# Designing a nanobody against a Methylobacterium DUF6894 protein

The starting design is a nanobody modelled against a DUF6894 domain-containing protein from Methylobacterium, which it meets with CDR2, CDR3 and one face of its framework. Every structure and outcome here is computed, with nothing measured in a laboratory.

Target sequence: MRSRRLSIGAVMPRYFFHVFDSDACHDHEGKELPNWQAAQVVAILHMGTILQNNAAEISVGDDWHMDVMNETGILLFRLDFSIVRSAILDQISNKYIYLDSNNKDL

Starting nanobody: QVQLQESGGGLVQAGGSLRLSCVASGRGANVNNVVWFRQAPGKERKFVAAIIDSTIAYAESVKGRFTISRDNAKNTVHLQMNSLKPEDTAVYYCHSFNFDSGDDYWGKGTQVTVSS

Numbering runs sequentially along each chain and follows no antibody scheme. In CDR2, Ile52, Asp53, Ser54, Thr55 and Ala57 lie along the target from Leu45 to Asn53. In CDR3, Phe97 rests against target Lys31 and Val42, and Phe99 against target Phe17, Val42 and His46. Binder His95, Asn98 and Asp104 hydrogen-bond to the target loop carrying Lys31 and Glu32, and Asp104 also pairs with target Arg14. Framework residues Phe37, Arg45, Phe47 and Trp106 together cover target Met12, Leu33, Pro34, Ala38 and Val41.

Each variant is made from the running best, initially this design, and compared with it. All replacements are in the binder.

## 1. Asp104Ser

Asp104Ser, in CDR3, ranks far worse than the starting design. The aspartate forms a salt bridge with target Arg14, lies against Lys31 and hydrogen-bonds to the backbone of Glu32. Serine is shorter and neutral, so losing the charge pair is a plausible cause, although the variant cannot be placed reliably enough to read its contacts.

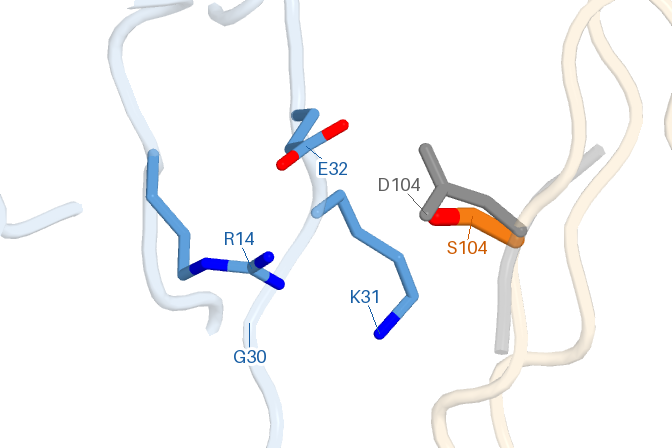
Asp104Ser is shown with the old side chain in gray, the new one in orange, and target Arg14, Gly30, Lys31 and Glu32 in blue. The close-ups each come from a single predicted structure, whose polar contacts are dashed; some don't hold up in repeat predictions, and the text doesn't count them.

## 2. Phe97His

The CDR3 replacement Phe97His is predicted to bind far worse. Phenylalanine offers a nonpolar face to target Lys31 and Val42. Histidine's smaller, more polar ring may suit valine and the hydrocarbon stem of lysine poorly, but no dependable binding arrangement emerges to check this.

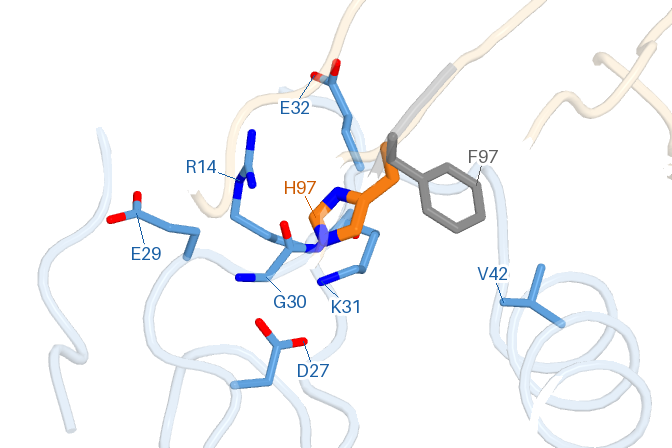
Phe97His is overlaid on the earlier design's pose, among target residues including Lys31, Glu32 and Val42.

## 3. Asp53Gly

Asp53Gly, in CDR2, ranks better and becomes the running best. The aspartate lies against target Thr49 and hydrogen-bonds to target Asn53, whereas glycine only grazes Thr49. The gains appear next door: binder Ile52 reaches target His46, and binder Ser54 makes a backbone hydrogen bond to Thr49. Glycine's small size and flexibility may let the loop settle against the helix.

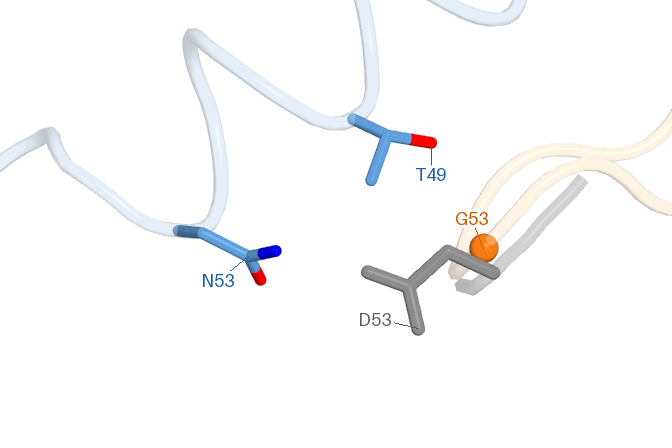
Asp53Gly is shown beside target Thr49 and Asn53.

## 4. Phe99Asn and Ser101Tyr

Together, Phe99Asn and Ser101Tyr in CDR3 are strongly disfavored by the calculation. In the running best, Phe99 nestles among target Phe17, Lys31, Val42 and His46, while Ser101 only brushes target Glu29. The variant's placement is uncertain. Losing the ring seems the likelier cause, but the two effects cannot be separated.

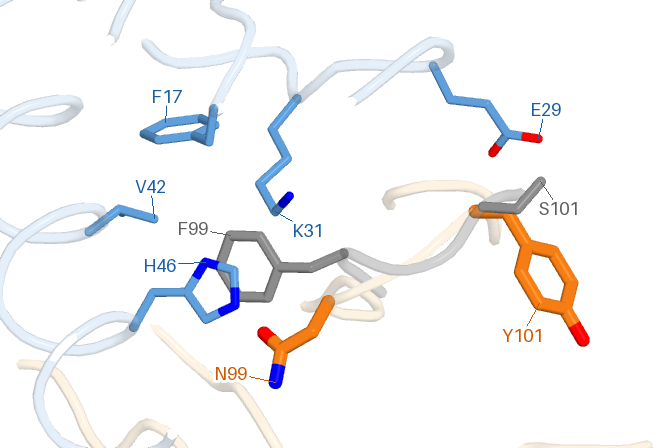
Phe99Asn and Ser101Tyr appear with target Phe17, Glu29, Lys31, Val42 and His46.

## 5. Asp103Glu

With Asp103Glu in CDR3, the ranking is about the same, and the running best keeps aspartate. That residue makes a backbone hydrogen bond to target Glu29 but also sits near its negative charge. Glutamate has no persistent target contact, so the loss of an attraction and a repulsion may roughly cancel.

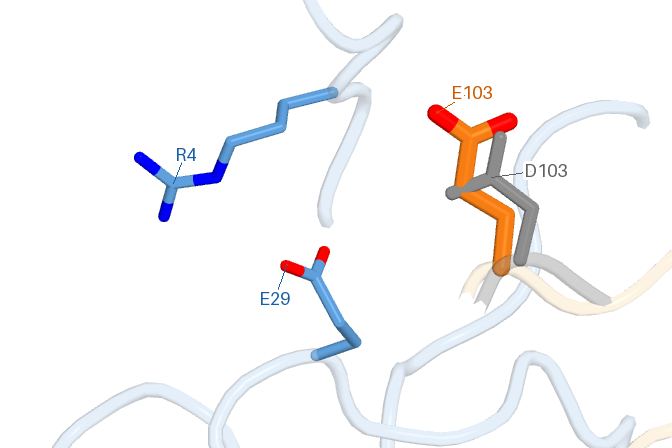
Asp103Glu is drawn with target Arg4 and Glu29.

## 6. Ser54Thr and Phe99Tyr

Combining Ser54Thr in CDR2 with Phe99Tyr in CDR3 is expected to hurt greatly. Ser54 hydrogen-bonds to target Gln52 and, through its backbone, to Thr49, and threonine adds a methyl group there. Tyrosine adds a hydroxyl to the ring that meets target Phe17 and Val42. Either could crowd the interface, and with no trustworthy pose, this variant alone cannot say which.

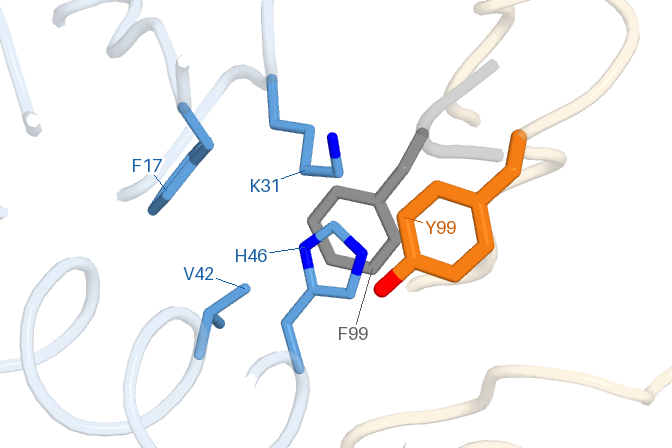
Phe99Tyr is shown with target Phe17, Lys31, Val42 and His46.

## 7. Thr55Asn

Thr55Asn, in CDR2, is predicted to strengthen binding and joins Gly53 in the running best. Threonine lies against target Leu45, Gly48 and Thr49, hydrogen-bonding to Thr49 and the Leu45 backbone. Asparagine keeps the Leu45 packing and the Thr49 bond, and adds a bond to target Gln52. Bridging neighboring helical turns may outweigh the lost contacts, which include the backbone bond from binder Ser54 to Thr49.

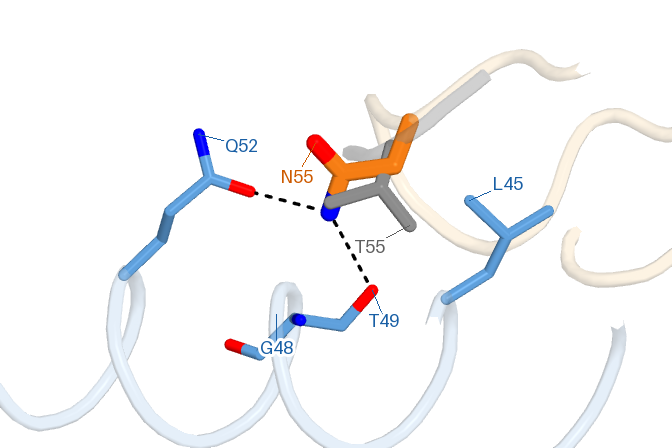
Thr55Asn appears alongside target Leu45, Gly48, Thr49 and Gln52.

## 8. Phe99Tyr

On its own, Phe99Tyr ranks far worse. Tyrosine still meets target Lys31 and His46 but loses Phe17 and Val42, suggesting that the nonpolar part of this site cannot accommodate a hydroxyl. A new hydrogen bond from binder Trp106 to the backbone of target Glu32 does not compensate. Tyrosine could therefore account for variant 6, though Ser54Thr is not thereby shown to be harmless.

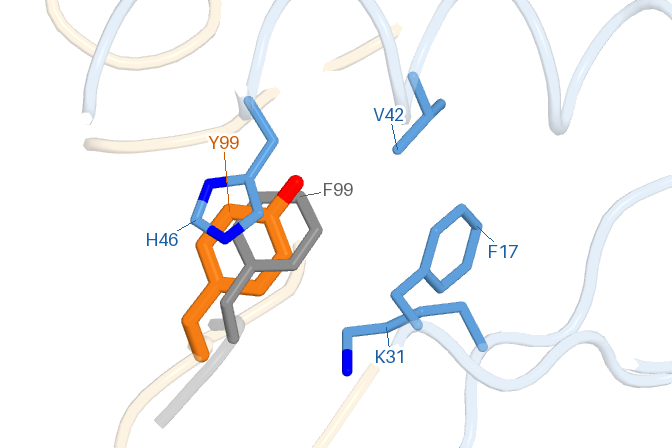
Target Phe17, Lys31, Val42 and His46 are drawn around Phe99Tyr.

## 9. His95Phe

The calculation strongly disfavors His95Phe in CDR3. Histidine hydrogen-bonds to the backbone of target Glu32, which the phenyl ring cannot do, and the ring leans on target Leu33 instead. Binder Trp106 gains contacts with target Glu32 and Pro34, but binder Phe99 loses target Phe17. The histidine's bond may thus help position the rest of CDR3.

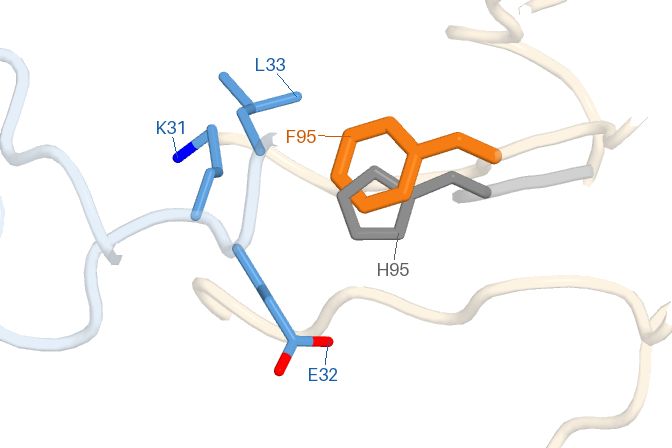
His95Phe is shown with target Lys31, Glu32 and Leu33.

## 10. Phe99Ser

Phe99Ser is predicted to weaken binding sharply. Of the ring's contacts with target Phe17, Lys31, Val42 and His46, only a glancing touch on His46 remains. Serine is presumably too small to fill the site, and new contacts from binder Trp106 to target Glu32 and Pro34 do not make up the loss.

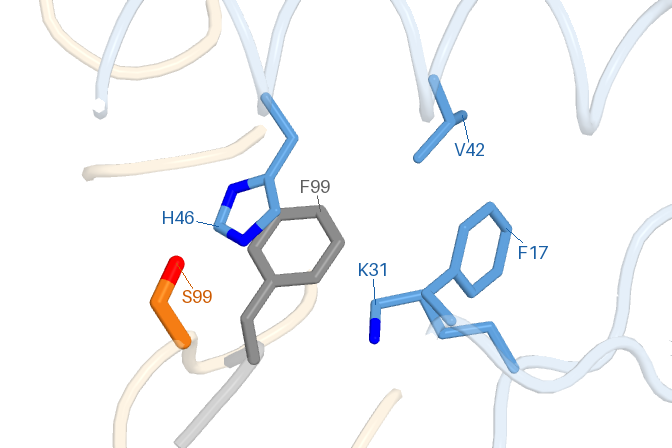
Phe99Ser appears among target Phe17, Lys31, Val42 and His46.

## 11. Gly53Pro

Gly53Pro ranks far worse than the running best. Glycine hardly contacts target Thr49, and the proline variant has no reliable placement, so contacts do not explain the result. Proline restricts the backbone and may forbid a CDR2 shape that glycine allows.

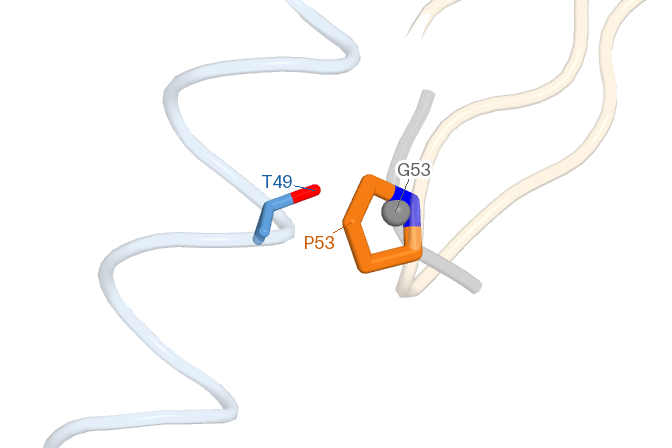
Gly53Pro is superimposed on the earlier design's pose, beside target Thr49.

## 12. Phe99Asp

The variant carrying Phe99Asp is predicted to bind far worse. Like serine, aspartate gives up the ring's packing and merely skims target His46, while binder Trp106 again gains contacts with target Glu32 and Pro34. A short, charged side chain seems ill suited to target Phe17 and Val42, and it forms no salt bridge with nearby Lys31.

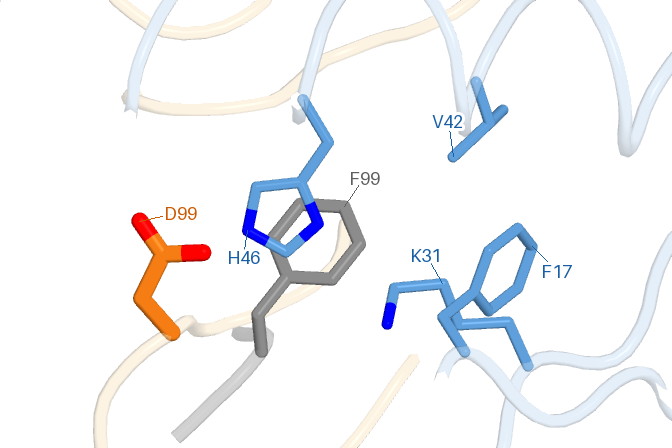
Phe99Asp is drawn with target Phe17, Lys31, Val42 and His46.

## 13. Phe97Tyr and Asp104Glu

The pair Phe97Tyr and Asp104Glu is expected to hurt severely. Tyrosine keeps the contact with target Lys31 but loses Val42. Asp104, which in the running best pairs with both Arg4 and Arg14 of the target, gives way to a glutamate that keeps Arg14 and the Glu32 backbone bond but loses Arg4. Binder Phe37 also leaves target Ala38. Either replacement may disturb a close fit, and neither is isolated here.

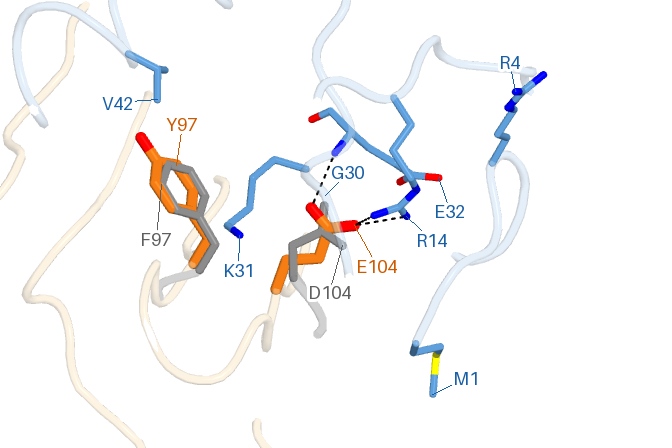
Phe97Tyr and Asp104Glu are shown with target residues including Arg4, Arg14, Lys31, Glu32 and Val42.

## 14. Asp103Glu

Asp103Glu, now in the presence of binder Asn55, leaves predicted binding essentially unchanged and is not carried forward. Aspartate sits near the like charge of target Glu29, whereas glutamate makes only faint contact with target Met1 and Arg2. Neither acid appears to contribute much.

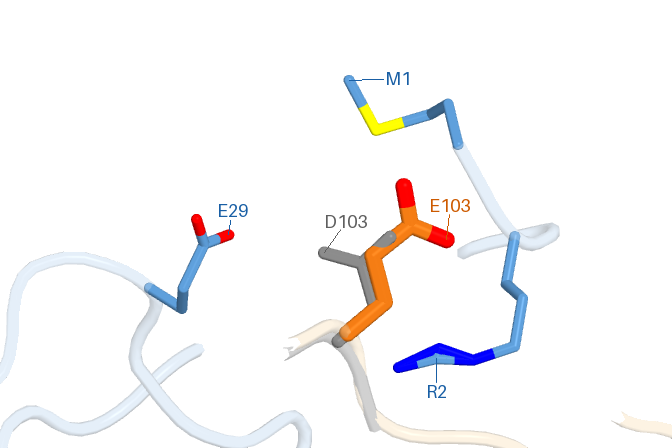
Asp103Glu appears with target Met1, Arg2 and Glu29.

## 15. Gly53Arg and Asp104Ser

Gly53Arg with Asp104Ser ranks far worse. Arginine puts bulk where glycine just reaches target Thr49, and serine removes the charge that pairs with target Arg4 and Arg14. No convincing pose results. Since Asp104Ser alone is strongly disfavored in variant 1, this says little about the arginine itself.

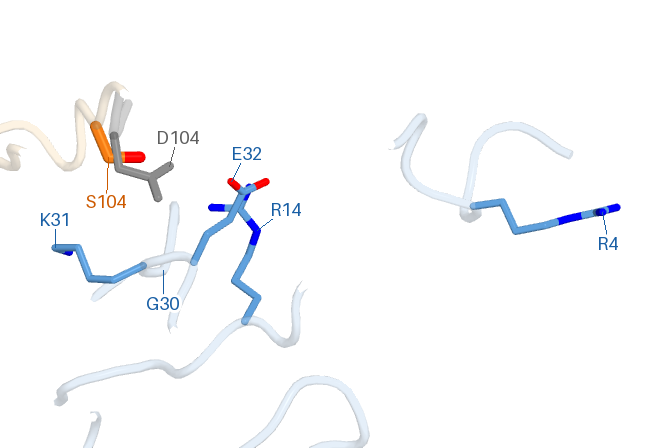
Asp104Ser is drawn with target Arg4, Arg14, Gly30, Lys31 and Glu32.

## 16. Asp104Asn

Asp104Asn is predicted to weaken binding greatly. Asparagine retains the contact with target Lys31 and the bond to the Glu32 backbone, and adds one to the Gly30 backbone, but the salt bridges to target Arg4 and Arg14 disappear. Because the two side chains are nearly the same size, the comparison points to charge as the important property.

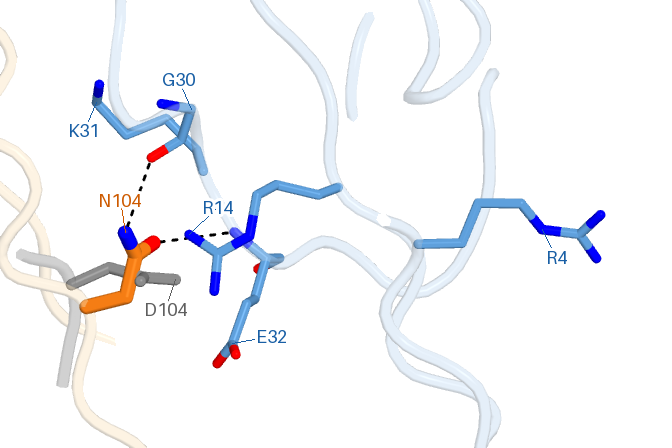
Asp104Asn is shown among target Arg4, Arg14, Gly30, Lys31 and Glu32.

## 17. Asp104Leu

Asp104Leu ranks worse, so aspartate stays. Leucine rests against target Lys31 and Glu32 without the salt bridges or the backbone bond. The nanobody shifts: its Phe37 trades target Ala38 for Met12, and its Asn55 bonds to the backbone of target Leu45. This resettling may explain why losing the charge costs less here than with serine or asparagine.

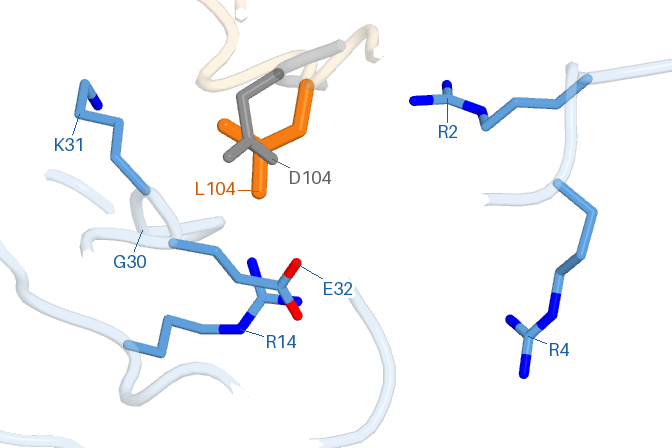
Asp104Leu appears with target residues including Arg4, Arg14, Lys31 and Glu32.

## 18. Asn55Gln and Phe97Leu

Asn55Gln and Phe97Leu together are favored by the calculation, and both enter the running best. Glutamine gives up the hydrogen bond to target Thr49, keeps the one to Gln52, and extends its packing from Leu45 to Gly48 and Thr49. Leucine meets target Lys31 and Val42 as phenylalanine does, suggesting that a ring is unnecessary there. The gain belongs to the pair, since neither replacement is tested alone.

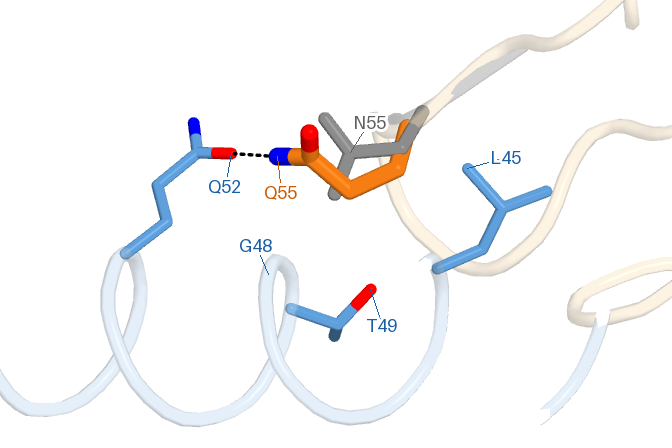
Asn55Gln is shown beside target Leu45, Gly48, Thr49 and Gln52.

## The final design

The overall best is variant 18, which differs from the start by Asp53Gly, Thr55Gln and Phe97Leu. It ranks far better than the starting design, and its interface is predicted with confidence.

Final nanobody: QVQLQESGGGLVQAGGSLRLSCVASGRGANVNNVVWFRQAPGKERKFVAAIIGSQIAYAESVKGRFTISRDNAKNTVHLQMNSLKPEDTAVYYCHSLNFDSGDDYWGKGTQVTVSS

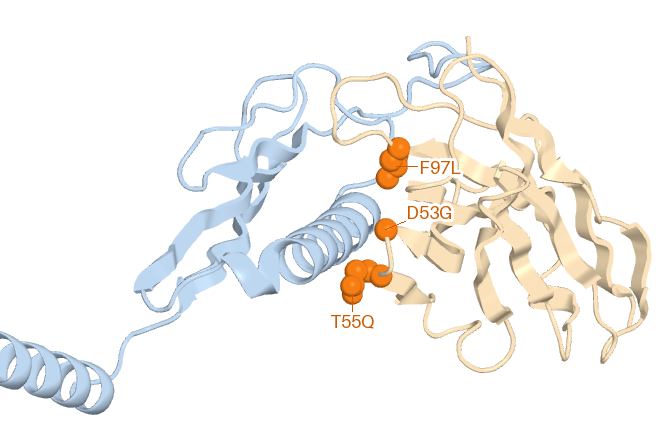
The whole final complex is shown with the target in pale blue, the binder in pale orange, and side chains that differ from the start as orange spheres.

## What this target wants from a binder

The predictions favor a CDR3 anchored by Phe99, Asp104 and His95. Position 99 calls for a nonpolar ring against target Phe17, Lys31, Val42 and His46. Position 104 calls for a negative charge facing target Arg14, and position 95 for a side chain that hydrogen-bonds to the backbone of target Glu32. At position 97, leucine or phenylalanine covers target Lys31 and Val42, while either acid serves at 103.

Along the target helix, the calculation favors glycine at binder position 53 and, at 55, an amide that reaches target Gln52. Binder Ile52, Ala57, Asn98 and the framework residues Phe37, Arg45, Phe47 and Trp106 complete the interface, though their preferences are untested.

The predictions argue against small or polar replacements at binder position 99, even tyrosine, and against neutral residues at 104, histidine at 97, phenylalanine at 95 and proline at 53.